The target was a 2Fe-2S ferredoxin-type domain-containing protein.

Target sequence: MSDINISIIDRAGVTHSIVAPTDMSMNLMEIIRSYELAEEGTIGVCGGMAMCASCQVYVLEGAEKLHSMEDEEDAMLAEAYHVKDNSRLGCQIHITEELEGLAVEIAPYP

Starting minibinder sequence: NPHSPNESPFQREERIKLKAFFIYIFAKILKIFIALRVTGGDKKEIQKLKKILRIIMRIINYL

This is the structural model for those sequences.
Amino acid sequence: MSDINISIIDRAGVTHSIVAPTDMSMNLMEIIRSYELAEEGTIGVCGGMAMCASCQVYVLEGAEKLHSMEDEEDAMLAEAYHVKDNSRLGCQIHITEELEGLAVEIAPYP
Amino acid sequence: NPHSPNESPFQREERIKLKAFFIYIFAKILKIFIALRVTGGDKKEIQKLKKILRIIMRIINYL
Repeated sequence: MSDINISIIDRAGVTHSIVAPTDMSMNLMEIIRSYELAEEGTIGVCGGMAMCASCQVYVLEGAEKLHSMEDEEDAMLAEAYHVKDNSRLGCQIHITEELEGLAVEIAPYP
Repeated sequence: NPHSPNESPFQREERIKLKAFFIYIFAKILKIFIALRVTGGDKKEIQKLKKILRIIMRIINYL
């Protein structure tokens, strides 16, 4: 079984438990968009190139499972609104089996 | 991705509506795909849905 469970808190504060496939080459921004957990046009504006912060999430559980933040992600987050110590760009979180139980909150729209 | 540099505001609005439609369709098919995989559905049907989802994602990314 390659599917994993992810918990996502949307901008209205509602918690969604969703099942994400790990064999579709998807990232967390694409998962959020596909489950319609953010208003269209407010997530993944740059198409996942780490050139904007529109896919910012706060990692609530599973941060130790994530790859280290690359310099470009760090630089982009430094210019983002509402940045927290647990901020990551959802487009940089690639969905793999190791991320089972990942929990995140979608950052507020700026 | 970037679109035609001479895209009119009307053309941009139509592109955004079309993209939203494909995102909606993707969401519906994805839920069916996951449900079939979780319940041990027919592998041939699951494979067909996987191919459809990949095509729709390419359309979304193009728009």

All structures and binding outcomes below were computed, not measured.

## Candidate 1

M57Y on the binder lowered predicted binding against the reference (the best design so far, initially the starting sequence). M57, on helix 2, had only grazed target M26, E30, R33 and S34, and the variant could not be placed confidently. A rigid ring may have fitted less well than flexible methionine.

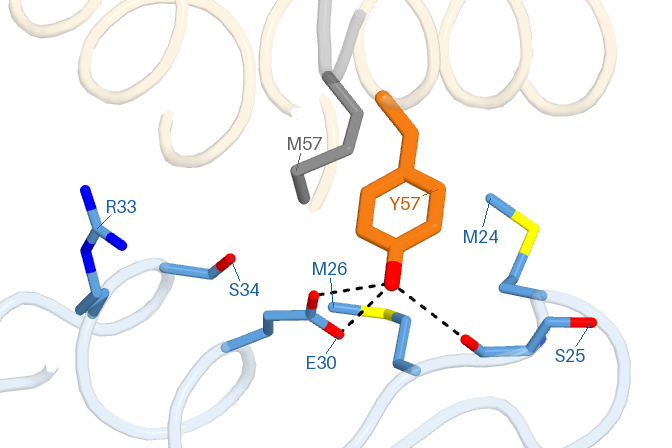
M57Y near target M26, E30, R33 and S34, with the old side chain gray, the new one orange and target residues blue. The close-ups each come from a single predicted structure, whose polar contacts are dashed; the text follows the consensus of the predictions, so the two can differ.

## Candidate 2

I60Y was tried, and modelled binding dropped. I60, on helix 2, had made marginal contact with target R33, and no reliable binding mode emerged with tyrosine. So faint a contact did not explain the loss.

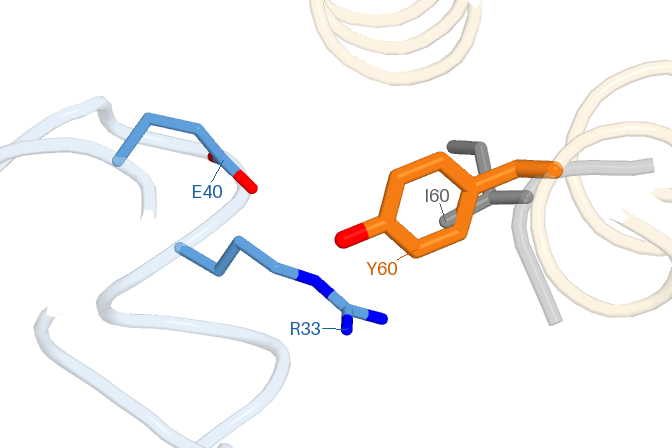
I60Y laid onto the reference pose, beside target R33 and E40.

## Candidate 3

With R37Y, predicted binding ranked far below the reference. R37, on helix 1, had formed salt bridges with target D3 and D23. Neutral tyrosine could not supply that charge pairing, which probably accounted for the variant's uncertain placement.

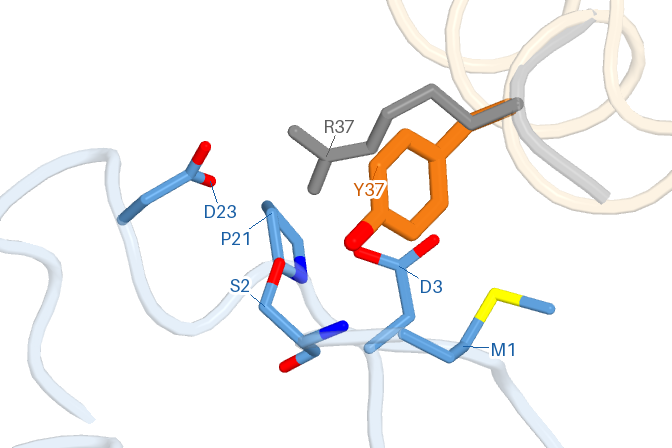
R37Y overlaid on the reference pose, with target D3, P21 and D23.

## Candidate 4

Relative to the reference, L30E was predicted to strongly disfavor complex formation. L30, on helix 1, had rested against target P21 and Y35, whereas glutamate gave no well-defined complex. Burying a charge against these rings was probably costly.

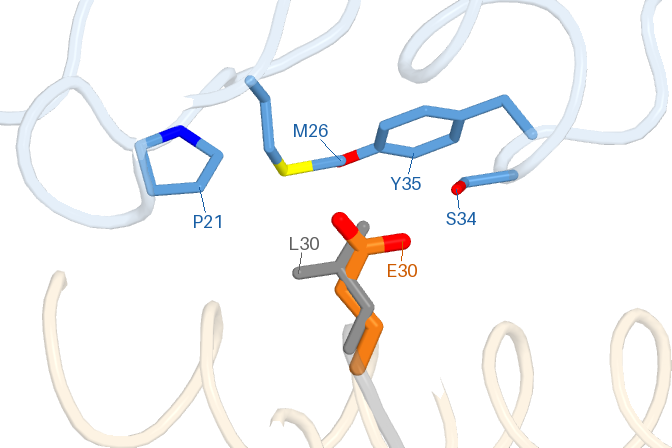
L30E laid onto the reference pose, among target P21, M26, S34 and Y35.

## Candidate 5

A27N on the binder sent computed binding far below the reference. A27, on helix 1, had just brushed target S34, and asparagine left the binding mode unresolved. The site may have lacked room for a larger side chain.

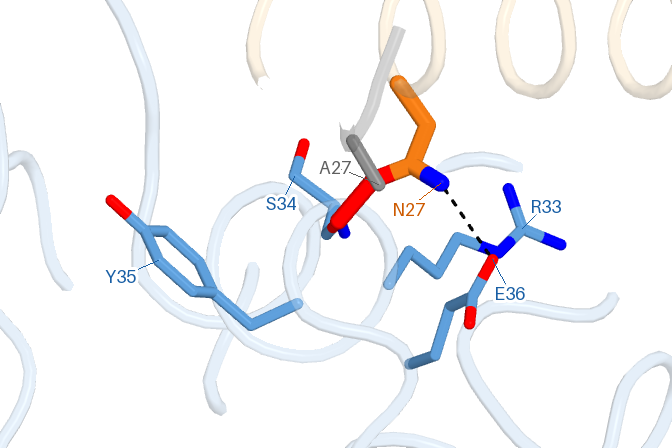
A27N with target R33, S34, Y35 and E36.

## Candidate 6

A27Y was tried, and modelled binding fell sharply. Alanine's light contact with target S34 again gave way to an uncertain complex. The similar losses with an amide and an aromatic ring suggested a size limit.

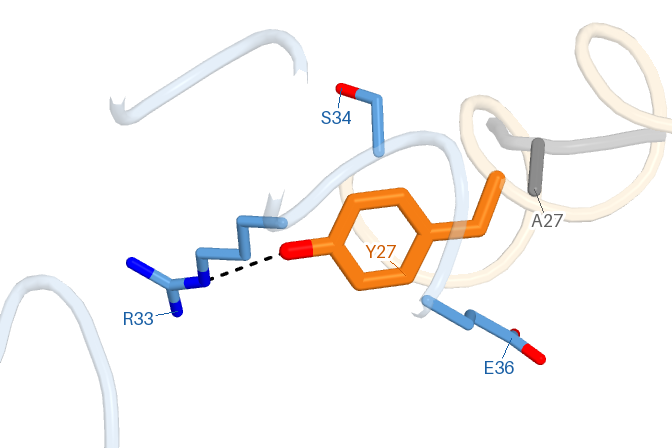
A27Y beside target R33, S34 and E36.

## Candidate 7

With Y24R, the design ranked above the reference in predicted binding and replaced it. Y24, on helix 1, had scarcely reached target E36, whereas arginine formed a salt bridge with target E40. Binder A20 also settled against E40. A long, positive side chain appeared to suit this acidic loop.

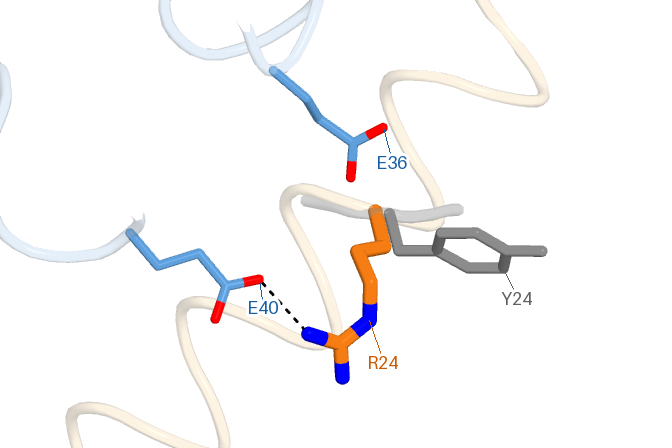
Y24R with target E36 and E40.

## Candidate 8

Relative to the reference, I34L left predicted complex formation about the same and was not kept. Both side chains at this helix 1 position lay against target V19 and P21, consistent with their similar size and nonpolar character. Binder A20 and A27 lost contact with target E40 and E36, respectively, at no evident cost.

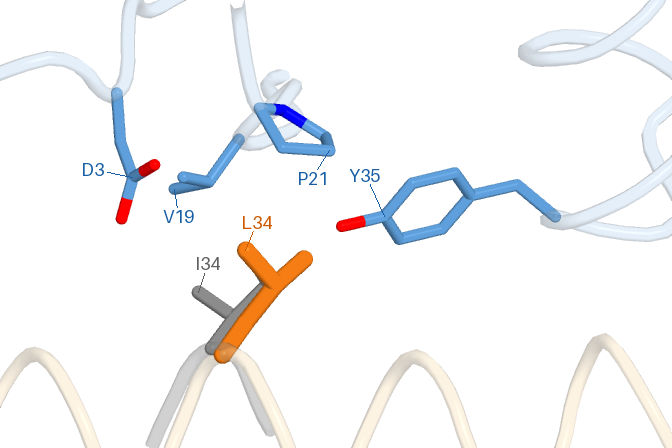
I34L near target V19 and P21.

## Candidate 9

A27R on the binder cut predicted binding steeply against the reference, where A27 now sat against target S34 and E36. Arginine gained a salt bridge to E36, but binder R24 lost its bridge to target E40, and binder A20 and I34 lost their packing against target E40 and P21, respectively. Accommodating the long side chain probably displaced helix 1.

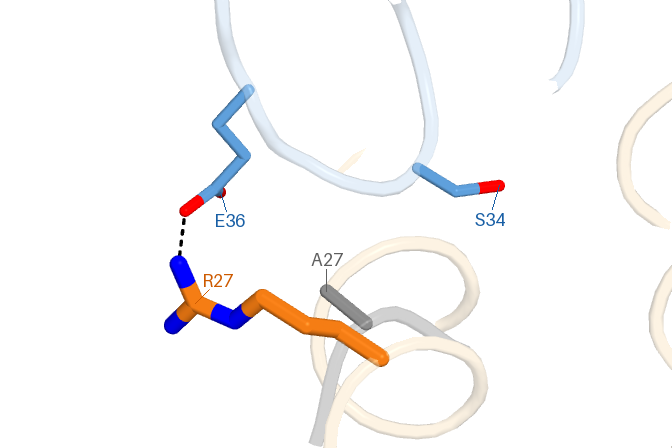
A27R beside target S34 and E36.

## Candidate 10

A27E was tried, and computed binding dropped heavily. Alanine had fitted against target S34 and E36, while glutamate yielded no dependable arrangement. Repulsion from E36 may have contributed, but size better explained why neutral, positive and negative replacements all fared badly.

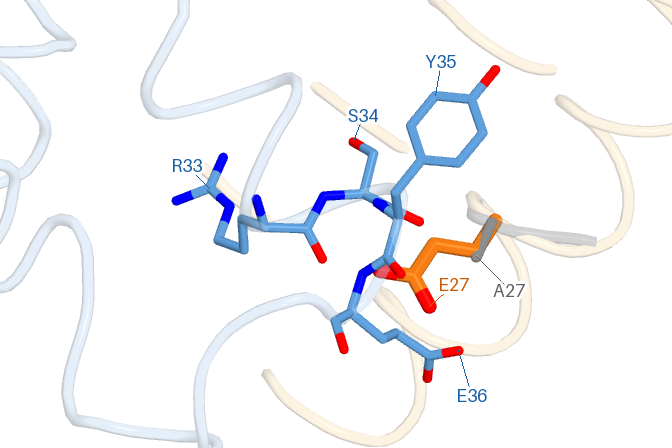
A27E overlaid on the reference pose, near target S34 and E36.

## Candidate 11

With R54K, predicted binding ranked above the reference, and the edit was carried forward with Y24R. R54, on helix 2, had hydrogen-bonded to the backbone of target D23. Lysine instead lay against target M24, while binder A27 lost contact with target E36. Lysine's flexible hydrocarbon stem may have suited methionine, although the contacts did not clearly explain the gain.

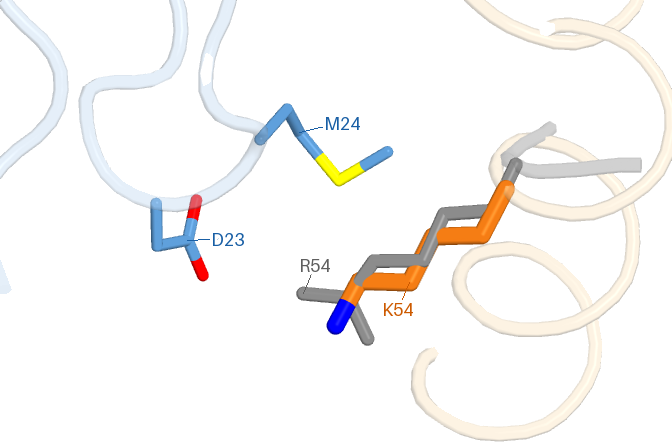
R54K with target D23 and M24.

## Candidate 12

Relative to the reference, K50N disfavored the modelled complex. K50, on helix 2, had formed a salt bridge with target D23 and leaned against target M24, whereas asparagine hardly reached either. Both the charge and the length of lysine appeared useful.

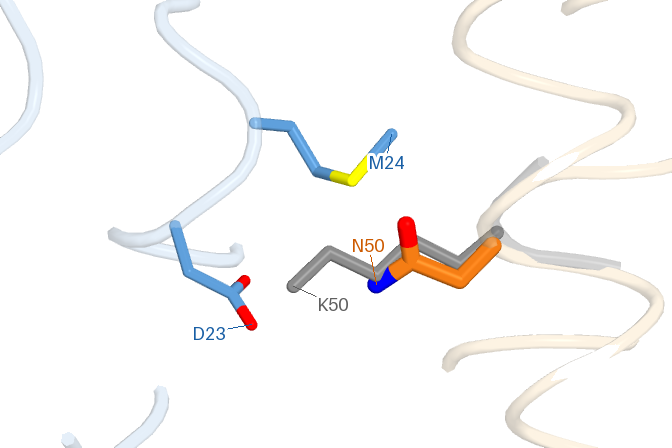
K50N beside target D23 and M24.

## Candidate 13

M57D on the binder reduced predicted binding against the reference. M57 had packed against target E30, and aspartate put a like charge beside it. Binder F26 and K54 also lost contact with target S34 and M24, respectively. Repulsion probably contributed, and together with M57Y the result suggested a preference for a flexible, nonpolar side chain.

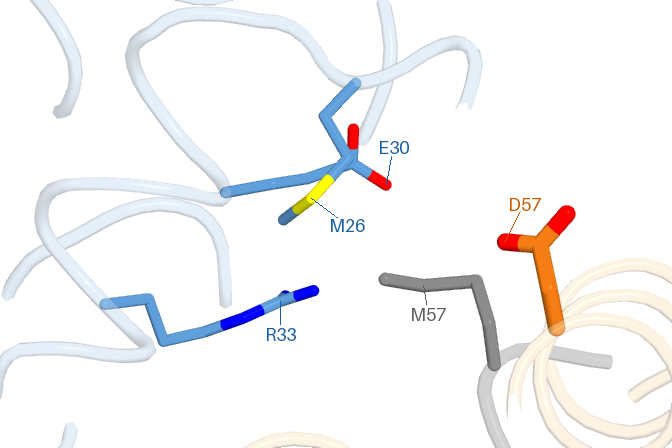
M57D near target M26, E30 and R33.

## Candidate 14

I34W was tried, and modelled binding fell far below the reference. Isoleucine had rested on target V19 and P21, but the tryptophan variant could not be positioned reliably. This patch had tolerated leucine, so the bulk of the indole ring was the likely obstacle.

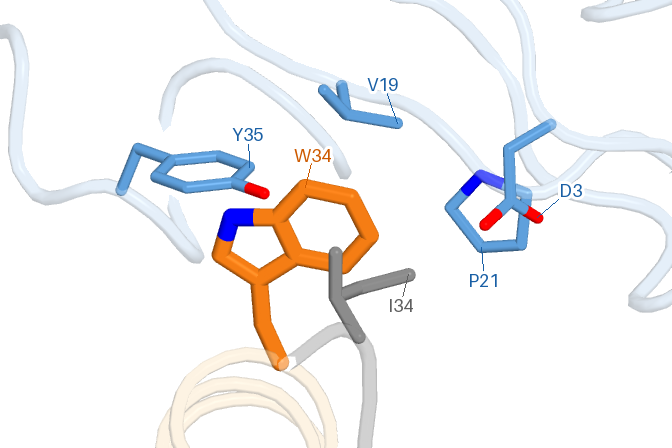
I34W with target V19, P21 and Y35.

## Candidate 15

With A20F, the design ranked far below the reference in expected binding. A20, on helix 1, had only skimmed target E40, and phenylalanine left the complex poorly defined. The ring may have crowded the acidic loop engaged by binder R24.

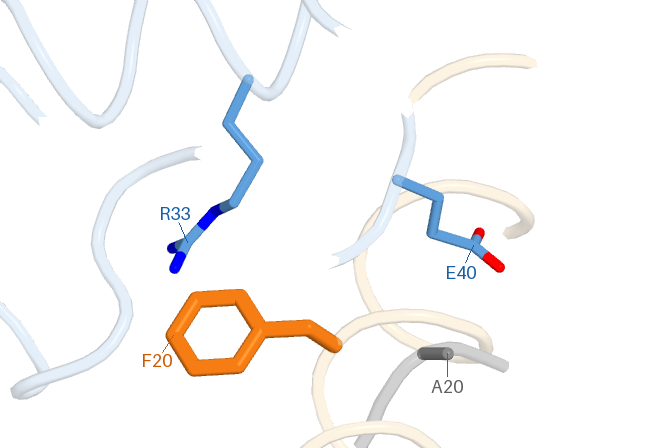
A20F laid onto the reference pose, beside target R33 and E40.

## Candidate 16

Relative to the reference, L30F was predicted to strongly favor complex formation and was kept. In that reference, L30 had packed against target M26 alone, whereas phenylalanine spanned target P21, M26, S34 and Y35. Binder A27 regained contact with target E36, and binder F33 came against target P21. In view of the loss with glutamate, this site appeared to favor a broad nonpolar surface.

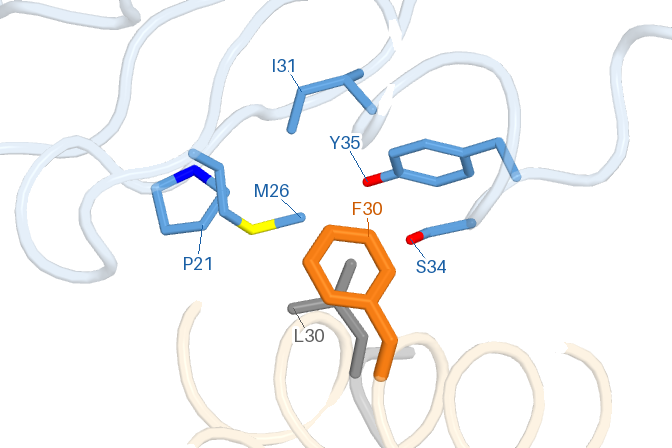
L30F among target P21, M26, S34 and Y35.

## Final design and target preferences

The best design combined Y24R, R54K and L30F. Its predicted binding ranked far above the start, and its interface was modelled with confidence.

Final sequence: NPHSPNESPFQREERIKLKAFFIRIFAKIFKIFIALRVTGGDKKEIQKLKKILKIIMRIINYL

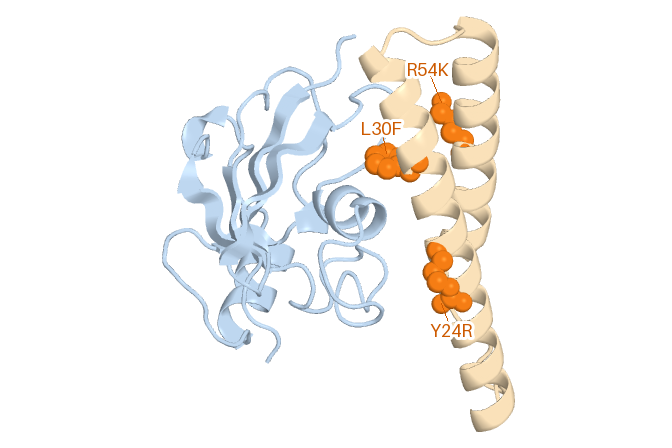
The whole final complex, with the target pale blue, the binder pale orange and side chains that differ from the start as orange spheres.

The predictions favored a nonpolar center on binder helix 1, with an aromatic ring at position 30 against target P21, M26, S34 and Y35, and a medium aliphatic side chain at 34 against target V19 and P21. Around it, they favored long, positive side chains facing acidic target loops: binder R37 with D3 and D23, R24 with E40, and K50 with D23. On helix 2, lysine was preferred at 54 beside target M24, and methionine at 57 beside target E30. Other binder contacts, including I23, F26 and K31, were not tested by edits.

The predictions disfavored enlarging binder A27, placing bulky rings at 20, 34, 57 or 60, introducing acids at 30 or 57, and removing the positive side chains at 37 or 50. Light contact did not imply spare room, and positions 20 and 27 fared best as alanine.